Student: The starting design is a nanobody against a Mic1 domain-containing protein from Naegleria.

Target sequence: MFSLHNIRRIKSETEIIQIVADNGRSLFRVTGTLKDNKNIAYAAMENDLYAFLYISNRLKQDDEIMSYVLERIFRLLASGNSEHIDFVQKTFLPHMDKSCKSLLVNLMKRDGMLFQFLRSKYLACYSLALLAVKQNARAIKFVHKPIYEYKTLARIAIEGDYNAAKEVVDQRAWENEQLIERAFKMKNLLRNCAKFTDISIISCDDEEDSE

Starting nanobody: QVQLQESGGGLVMTGGSLRLSCAVSGRTDDIDSFAWFRQAPGKEREFVSGMGELKGLTYSADSVKDRFTISRDKTKNTVYLQMNSLKPEDTAVYYCAAREPSFKKGQFKAEGYDYWGQGTQVTVSS

Structure prediction before any mutation:
């Protein structure tokens, strides 16, 4: 049995794997080139998903690591077990920082409602809020922006899913029944004529009434 | 509900080989990992070998390292334990175990597993 105090002296991948497979957070003490080792990272995260916070920044950008962590998160959320759901919502997601940017972007693209559990400074982050609202219009409920920026995101939410957004958009941004009906009509036109989800493509504006 | 059924146990000579099978049945889409444990007479149940479902990384107790190999055939819903170079000390009841998704697991501890088979006897004679 290897002591946690001795982990820094161990150079064998196999020995480190046995240690972190038994205590994933001991990955914090792993240094040098072993910190970039995928098998060590996987062994640690299989024991304790929190160990993701201790893998190298390079591995936090790795597509295979990302796929693994995303699958772990969504299996926990779907488990029906409040302890595992609470870990994701109250422990894991709130500790995500800028080194986790790739994970945060992928999370918003897959389930925008997870936005509500992010660190509070990210609730005011326009780029993450935009991704979240595009994925799920109801995420607009959790956006912390000045009212003028909020109205831009609210419009996007309404255009994406009128019925869902109608119930959760702040009433001050939702001032005009006519605007609501026009957004609903615009959604139907875009679905019939062009891709609705790519706002960068609209270049010839014969139906734009934001002016 | 997940059910596990071991098979392939029996009597084998020292130095021989045996392959245990664990049929996984029931409708659970979310098994996170599998393991084999064993219990010799008068001893506590001990970890033998295990594997994670997502990446297939395997772990083995030092006493069986390089002799026993865990594997999984997802198309047959079966977990295997290939046991080579068997010794009398390997005589035990062998149990297949599985666990549901968890953020933290004791991979080497029986308490970390949710589902267990009934066990299959392996006897290694000299």
């Amino acid at each position: 049995m290897f002591s946690l105090h001795n982990i820094r002296r161990i150079k064998s991948e196999t020995e480190i794997i046995q240690i972190v497979a038994d205590n994933g957070r001991s990955l914090f003490r792993v240094t040098g080139t072993l910190k970039d080792n995928k098998n060590i990272a996987y062994a640690a995260m299989e024991n304790d998903l929190y160990a993701f916070l201790y893998i190298s920044n390079r591995l936090k950008q790795d597509d295979e690591i990302m796929s693994y962590v995303l699958e772990r998160i969504f299996r926990l959320l779907a488990s029906g077990n409040s302890e595992h759901i609470d870990f994701v919502q109250k422990t894991f997601l709130p500790h995500m920082d800028k080194s986790c940017k790739s994970l945060l972007v992928n999370l918003m693209k897959r389930d925008g409602m997870l936005f509500q559990f992010l660190r509070s400074k990210y609730l005011a982050c326009y780029s993450l809020a935009l991704l979240a609202v595009k994925q799920n219009a109801r995420a607009i409920k959790f956006v912390h922006k000045p009212i003028y920026e909020y109205k831009t995101l609210a419009r996007i939410a309404i255009e994406g899913d009128y019925n869902a957004a109608k119930e959760v958009v702040d009433q001050r941004a939702w001032e005009n029944e006519q605007l609501i009906e026009r957004a609903f009509k615009m959604k139907n036109l875009l679905r019939n004529c062009a891709k609705f989800t790519d706002i960068s493509i609209i270049s010839c504006d014969d139906e734009e009434d934001s002016e | 509900q997940v059910q596990l059924q071991e098979s392939g146990g029996g009597l084998v000579m020292t130095g021989g080989s045996l392959r245990l099978s664990c049929a996984v049945s029931g409708r659970t889409d979310d098994i996170d990992s599998f393991a084999w444990f064993r219990q010799a007479p008068g001893k506590e149940r001990e970890f033998v070998s295990g594997m994670g479902e997502l990446k297939g990384l395997t772990y083995s107790a030092d006493s069986v390292k390089d002799r026993f190999t865990i594997s999984r055939d997802k198309t047959k819903n079966t977990v295997y334990l290939q046991m080579n170079s068997l010794k009398p000390e390997d005589t035990a009841v062998y149990y297949c175990a599985a666990r549901e998704p968890s953020f933290k697991k004791g991979q080497f501890k029986a308490e970390g597993y949710d589902y267990w088979g009934q066990g299959t006897q392996v006897t290694v004679s000299s």

With each chain numbered sequentially, how does it sit?

Tutor: It lies across a mostly helical surface. In CDR2, L54, K55, L57 and Y59 cover a stretch including the target's Y42, A43 and Y68. CDR3 sets F103 among the target's L76, H84 and F87 and makes backbone hydrogen bonds with its N47 and L49. All structures and effects here come from comparing predictions, not from measurement.

Student: The first trial is S102L. The binder's S102 rests against the target's H84, and its backbone hydrogen-bonds to R72. What happens?

Tutor: It ranks far lower than the start, our reference. No reliable binding arrangement emerges, perhaps because leucine needs more room than serine.

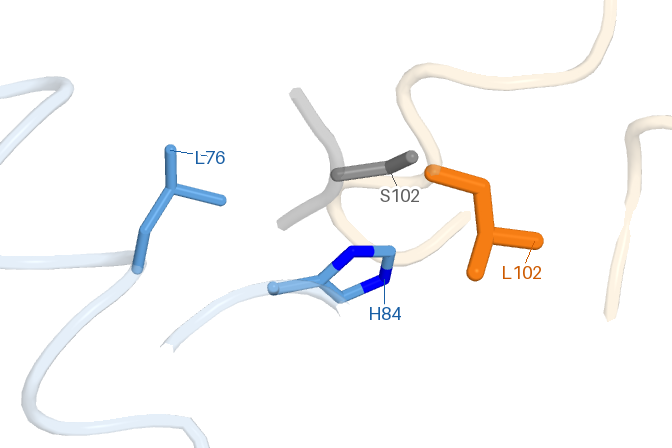
S102L laid onto the reference pose near L76 and H84, with the old side chain gray, the new orange and target residues blue. The close-ups each come from a single predicted structure, whose polar contacts are dashed; the text follows the consensus of the predictions, so the two can differ.

Student: And F103V? The phenylalanine touches the target's L76, E83, H84 and F87, and pairs backbones with L49.

Tutor: That ranks lower. Valine keeps only H84 and F87, so it is probably too short to fill the site.

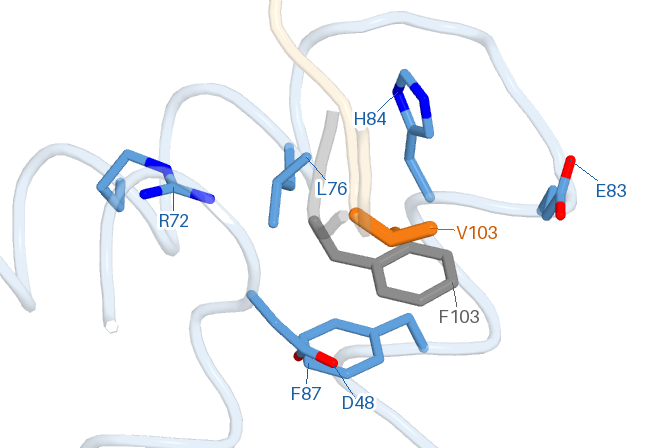
F103V among the target's L76, E83, H84 and F87.

Student: What about S102D, putting an acid beside the target's R72 and H84?

Tutor: It is computed to be strongly unfavorable. Aspartate keeps serine's contacts, but the binder's P101 loses its backbone hydrogen bond to H84. Even modest extra bulk may disturb this loop.

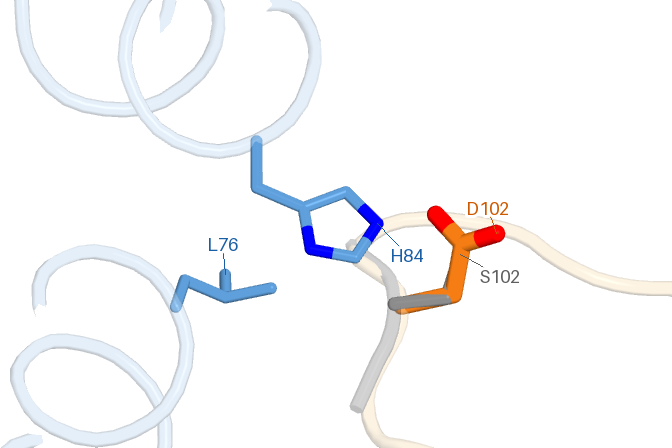
S102D beside the target's L76 and H84.

Student: K55E reverses the charge of a lysine lying against the target's Y42 and Y68. How does it fare?

Tutor: It is expected to hurt badly, and the complex cannot be modelled with confidence. Lysine's long chain suits aromatic rings, whereas glutamate may be repelled by the target's nearby E46 and E64.

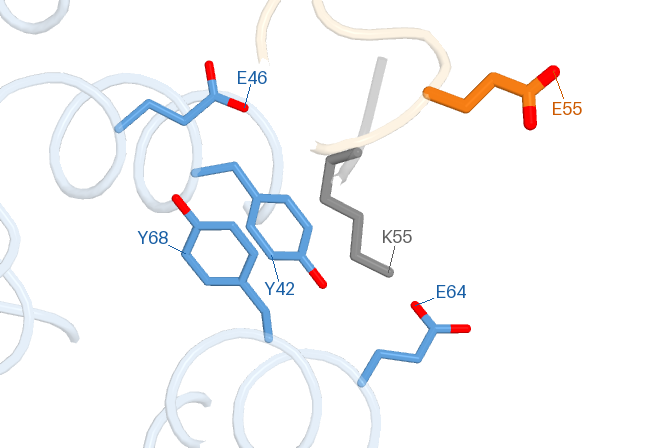
K55E laid onto the reference pose near Y42, E46, E64 and Y68.

Student: Does F103I work in the ring's place among the target's L76, E83, H84 and F87?

Tutor: It ranks much lower. Isoleucine loses L76 and the L49 backbone bond, while the binder's L54 and P101 also lose contacts. Being hydrophobic is apparently not enough here.

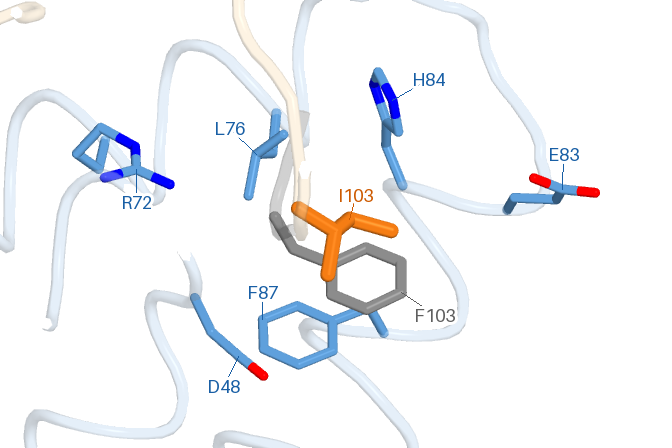
F103I among the target's L76, E83, H84 and F87.

Student: Next is G52K, at a glycine that only grazes the target's E46.

Tutor: The mutation is predicted to be very harmful, leaving the docking uncertain. Lysine could in principle pair with E46, but there may be no space for it.

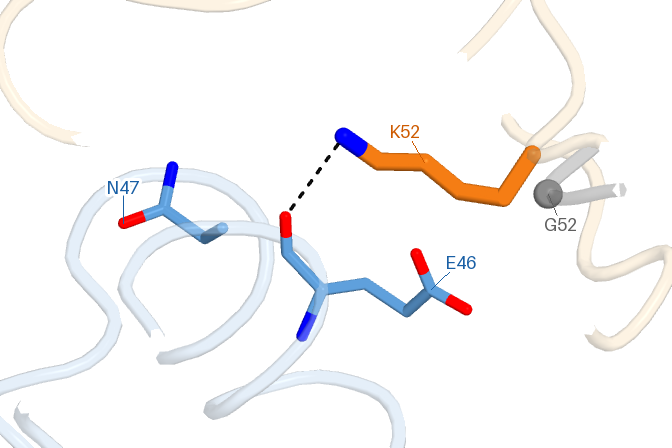
G52K near the target's E46 and N47.

Student: How about S102Y, at the serine touching the target's R72 and H84?

Tutor: It ranks far lower. Tyrosine retains both contacts, so they don't explain the drop. With leucine and aspartate, though, it suggests this position needs to stay small.

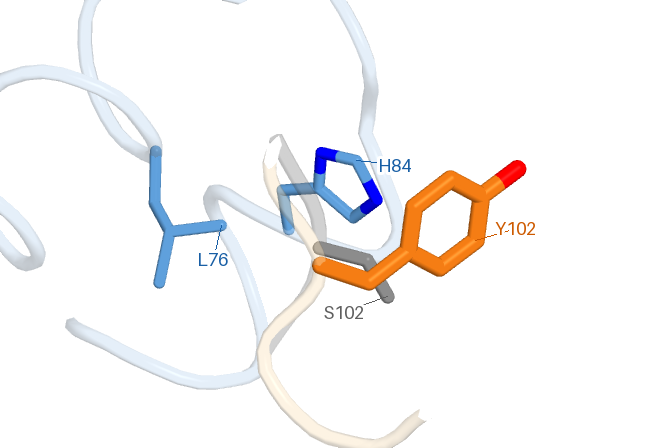
S102Y beside the target's L76 and H84.

Student: In CDR1, D32 just brushes the target's R72. What does D32R do?

Tutor: It is computed to be highly unfavorable. Arginine forms a salt bridge with the target's E71 but sits against the like-charged R75. The binder's L54 loses R72 and R75, and K55 loses Y68, which probably outweighs the bridge.

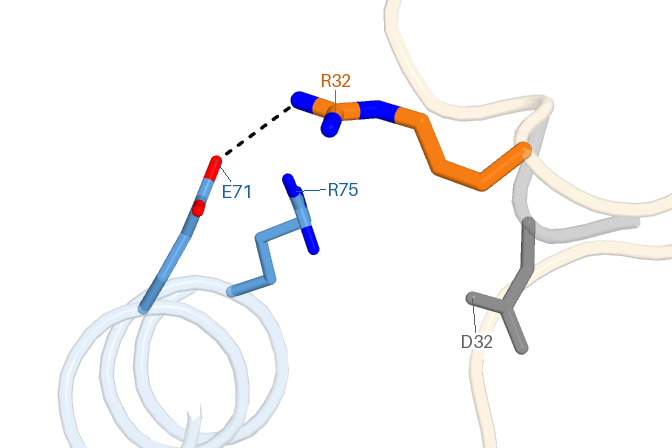
D32R near the target's E71 and R75, with the old binder laid onto the new pose.

Student: F103H changes the ring that meets the target's L76, E83, H84 and F87. What is the result?

Tutor: It is expected to hurt severely, and no dependable pose appears. Histidine is likely too small and polar for this largely hydrophobic site.

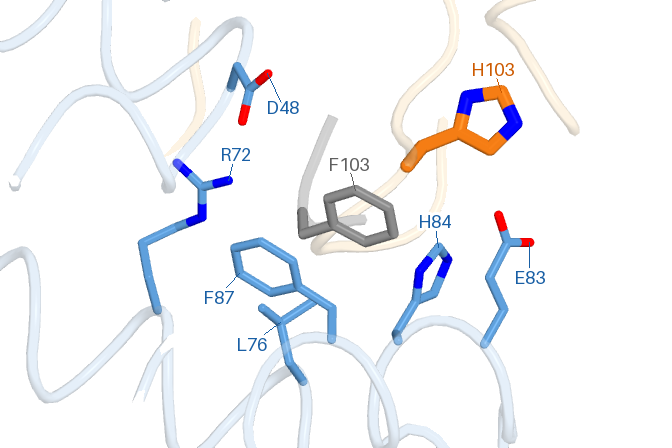
F103H laid onto the reference pose near L76, E83, H84 and F87.

Student: And Y59F? The tyrosine lies on the target's A21 and A43 and hydrogen-bonds to E46.

Tutor: It ranks higher and becomes the reference. Phenylalanine keeps the alanine contacts and gives up the hydrogen bond. Elsewhere, the binder's Q107 gains a hydrogen bond to N47, while its D32 comes near the like-charged E46. A nonpolar ring may suit the alanine patch better.

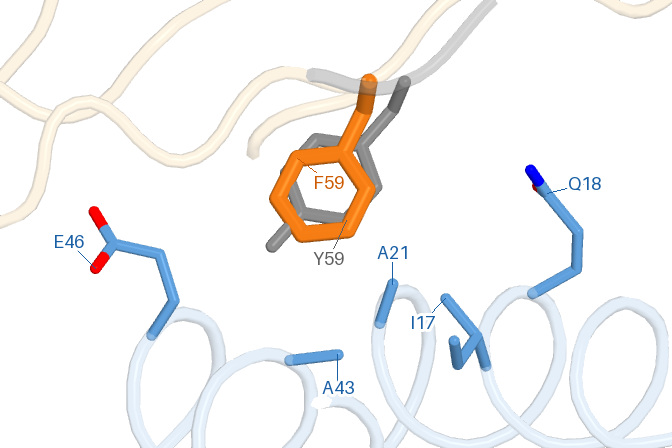
Y59F beside the target's A21, A43 and E46.

Student: With F59 carried forward, what of L54M? The leucine nestles against the target's Y68, E71, R72 and R75.

Tutor: It is predicted to be very harmful. Methionine shifts to the target's Y42, E64 and Y68, and the binder's K55 loses both tyrosines. Despite new salt bridges to R75, the unbranched chain seems to anchor CDR2 poorly.

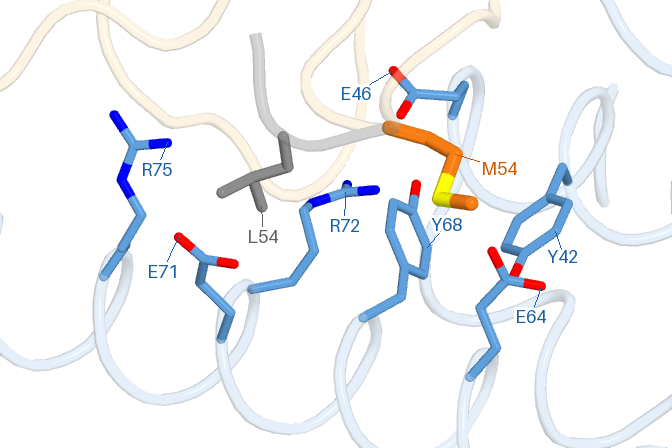
L54M with the target's Y42, E64, Y68, E71, R72 and R75.

Student: K104S shortens a lysine that touches the target's D48. Does that matter?

Tutor: It is predicted to be harmless, with no real gain, so the reference stays. Serine still touches D48, suggesting that lysine's charge contributes little.

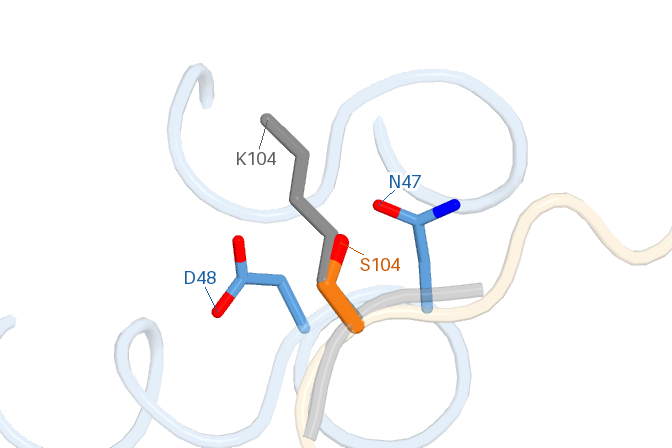
K104S beside the target's N47 and D48.

Student: What about Q107L? The glutamine hydrogen-bonds to the target's N47 and the backbone of A21.

Tutor: It ranks about level and is not kept. Leucine lies against A21, E46 and N47, so snug contact may compensate for the lost hydrogen bonds.

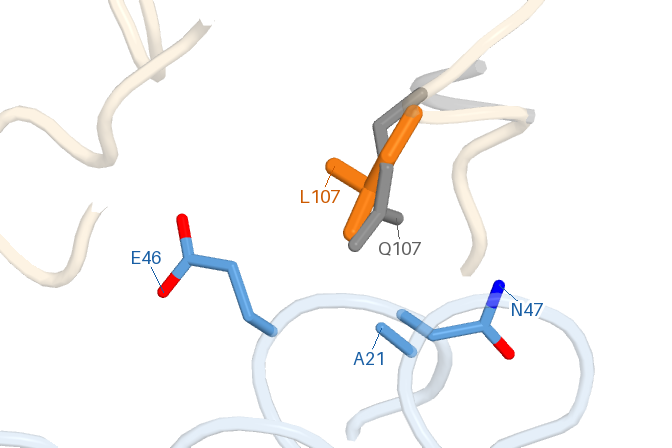
Q107L among the target's A21, E46 and N47.

Student: D32E lengthens the binder's acid that now sits near the target's E46. How does it compare?

Tutor: It ranks far lower. Glutamate only skims the target's R75, while the binder's K55 loses Y68 and Q107 loses N47. As with arginine, a longer side chain seems to unsettle the other loops.

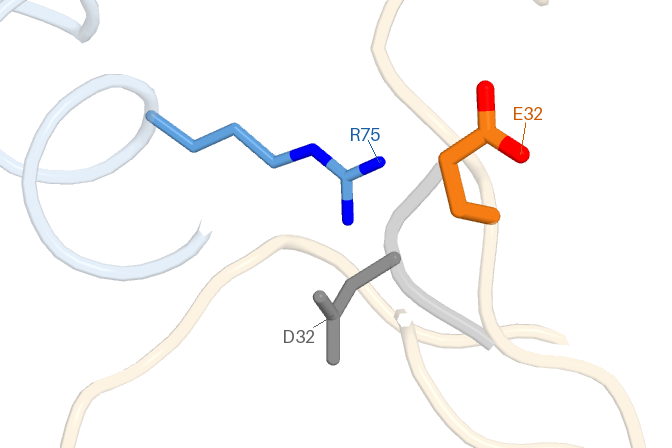
D32E near the target's R75, with the old binder laid onto the new pose.

Student: And F103W, enlarging the ring against the target's L76, E83, H84 and F87?

Tutor: It is predicted to be harmless but no better, so phenylalanine stays. Tryptophan keeps L76, H84, F87 and the L49 backbone bond, trades E83 for D48, and adds a backbone bond to R72. A large aromatic appears to be what fits.

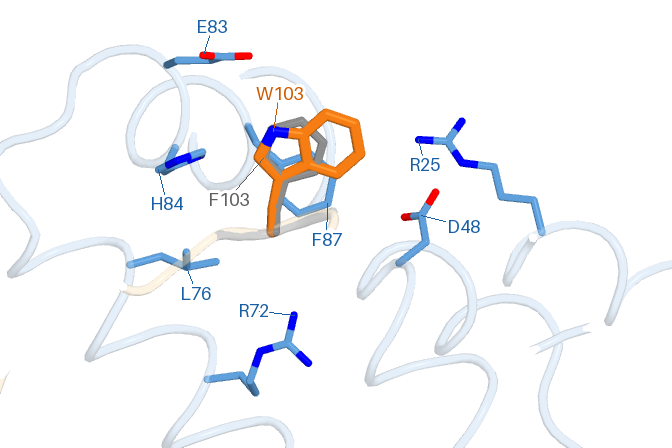
F103W among the target's D48, R72, L76, H84 and F87.

Student: L57N replaces a leucine resting on the target's Y42 and A43. What follows?

Tutor: It is computed to be strongly unfavorable, with no trustworthy placement of the binder. A polar amide is probably a poor cover for that nonpolar patch.

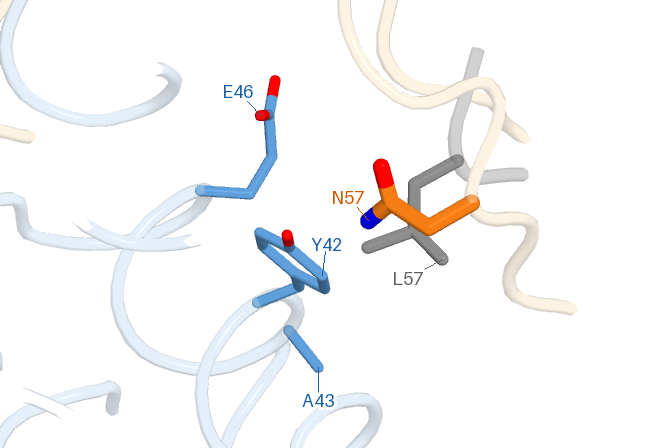
L57N near the target's Y42, A43 and E46.

Student: How does Q107Y do, in place of the glutamine bonded to the target's A21 and N47?

Tutor: It is expected to hurt considerably. Tyrosine touches and hydrogen-bonds to E46 but loses A21 and N47. Since leucine is tolerated, bulk is a likelier problem than the missing hydrogen bonds.

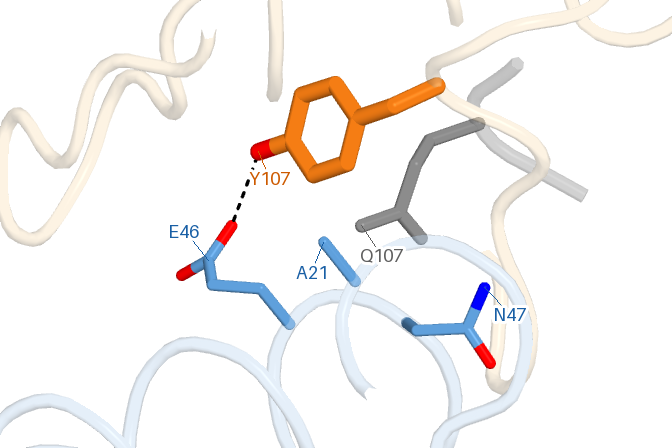
Q107Y near the target's A21, E46 and N47.

Student: And L54I, at the leucine against the target's Y68, E71, R72 and R75?

Tutor: It ranks higher and becomes the reference. Isoleucine touches the same residues, so the contacts don't explain the gain. Its branch near the backbone may steady the loop in a way methionine cannot.

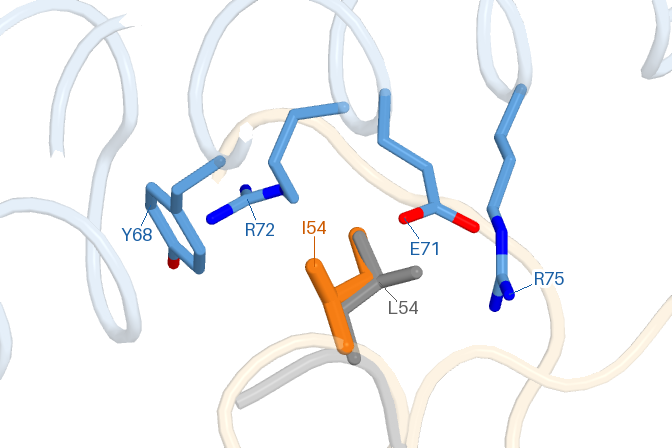
L54I against the target's Y68, E71, R72 and R75.

Student: Which design is best overall?

Tutor: The one with Y59F and L54I, which ranks higher than the start and has a confidently predicted interface.

Final nanobody: QVQLQESGGGLVMTGGSLRLSCAVSGRTDDIDSFAWFRQAPGKEREFVSGMGEIKGLTFSADSVKDRFTISRDKTKNTVYLQMNSLKPEDTAVYYCAAREPSFKKGQFKAEGYDYWGQGTQVTVSS

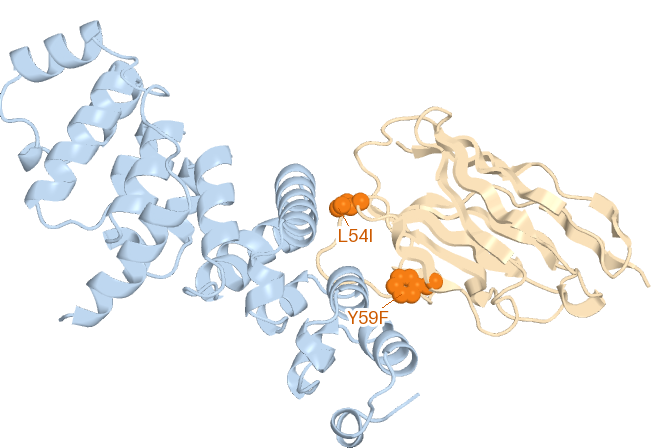
The final complex, with the target pale blue, the binder pale orange and the side chains of I54 and F59 as orange spheres.

Student: So what does this target want from a binder?

Tutor: The predictions favor a large aromatic, phenylalanine or tryptophan, at binder position 103, filling the target's L76, H84 and F87 site while the backbone pairs with L49. In CDR2 they favor a branched hydrophobe at 54, preferably isoleucine, against the target's Y68 and R72, with K55 and L57 covering Y42 and phenylalanine at 59 over A21 and A43.

They also favor keeping the binder's G52, S102 and D32. Position 104 tolerates serine, and 107 accepts glutamine or leucine. They disfavor smaller side chains at 103, methionine at 54, glutamate at 55, asparagine at 57 and tyrosine at 107, as well as new salt bridges that come at the cost of CDR2's fit.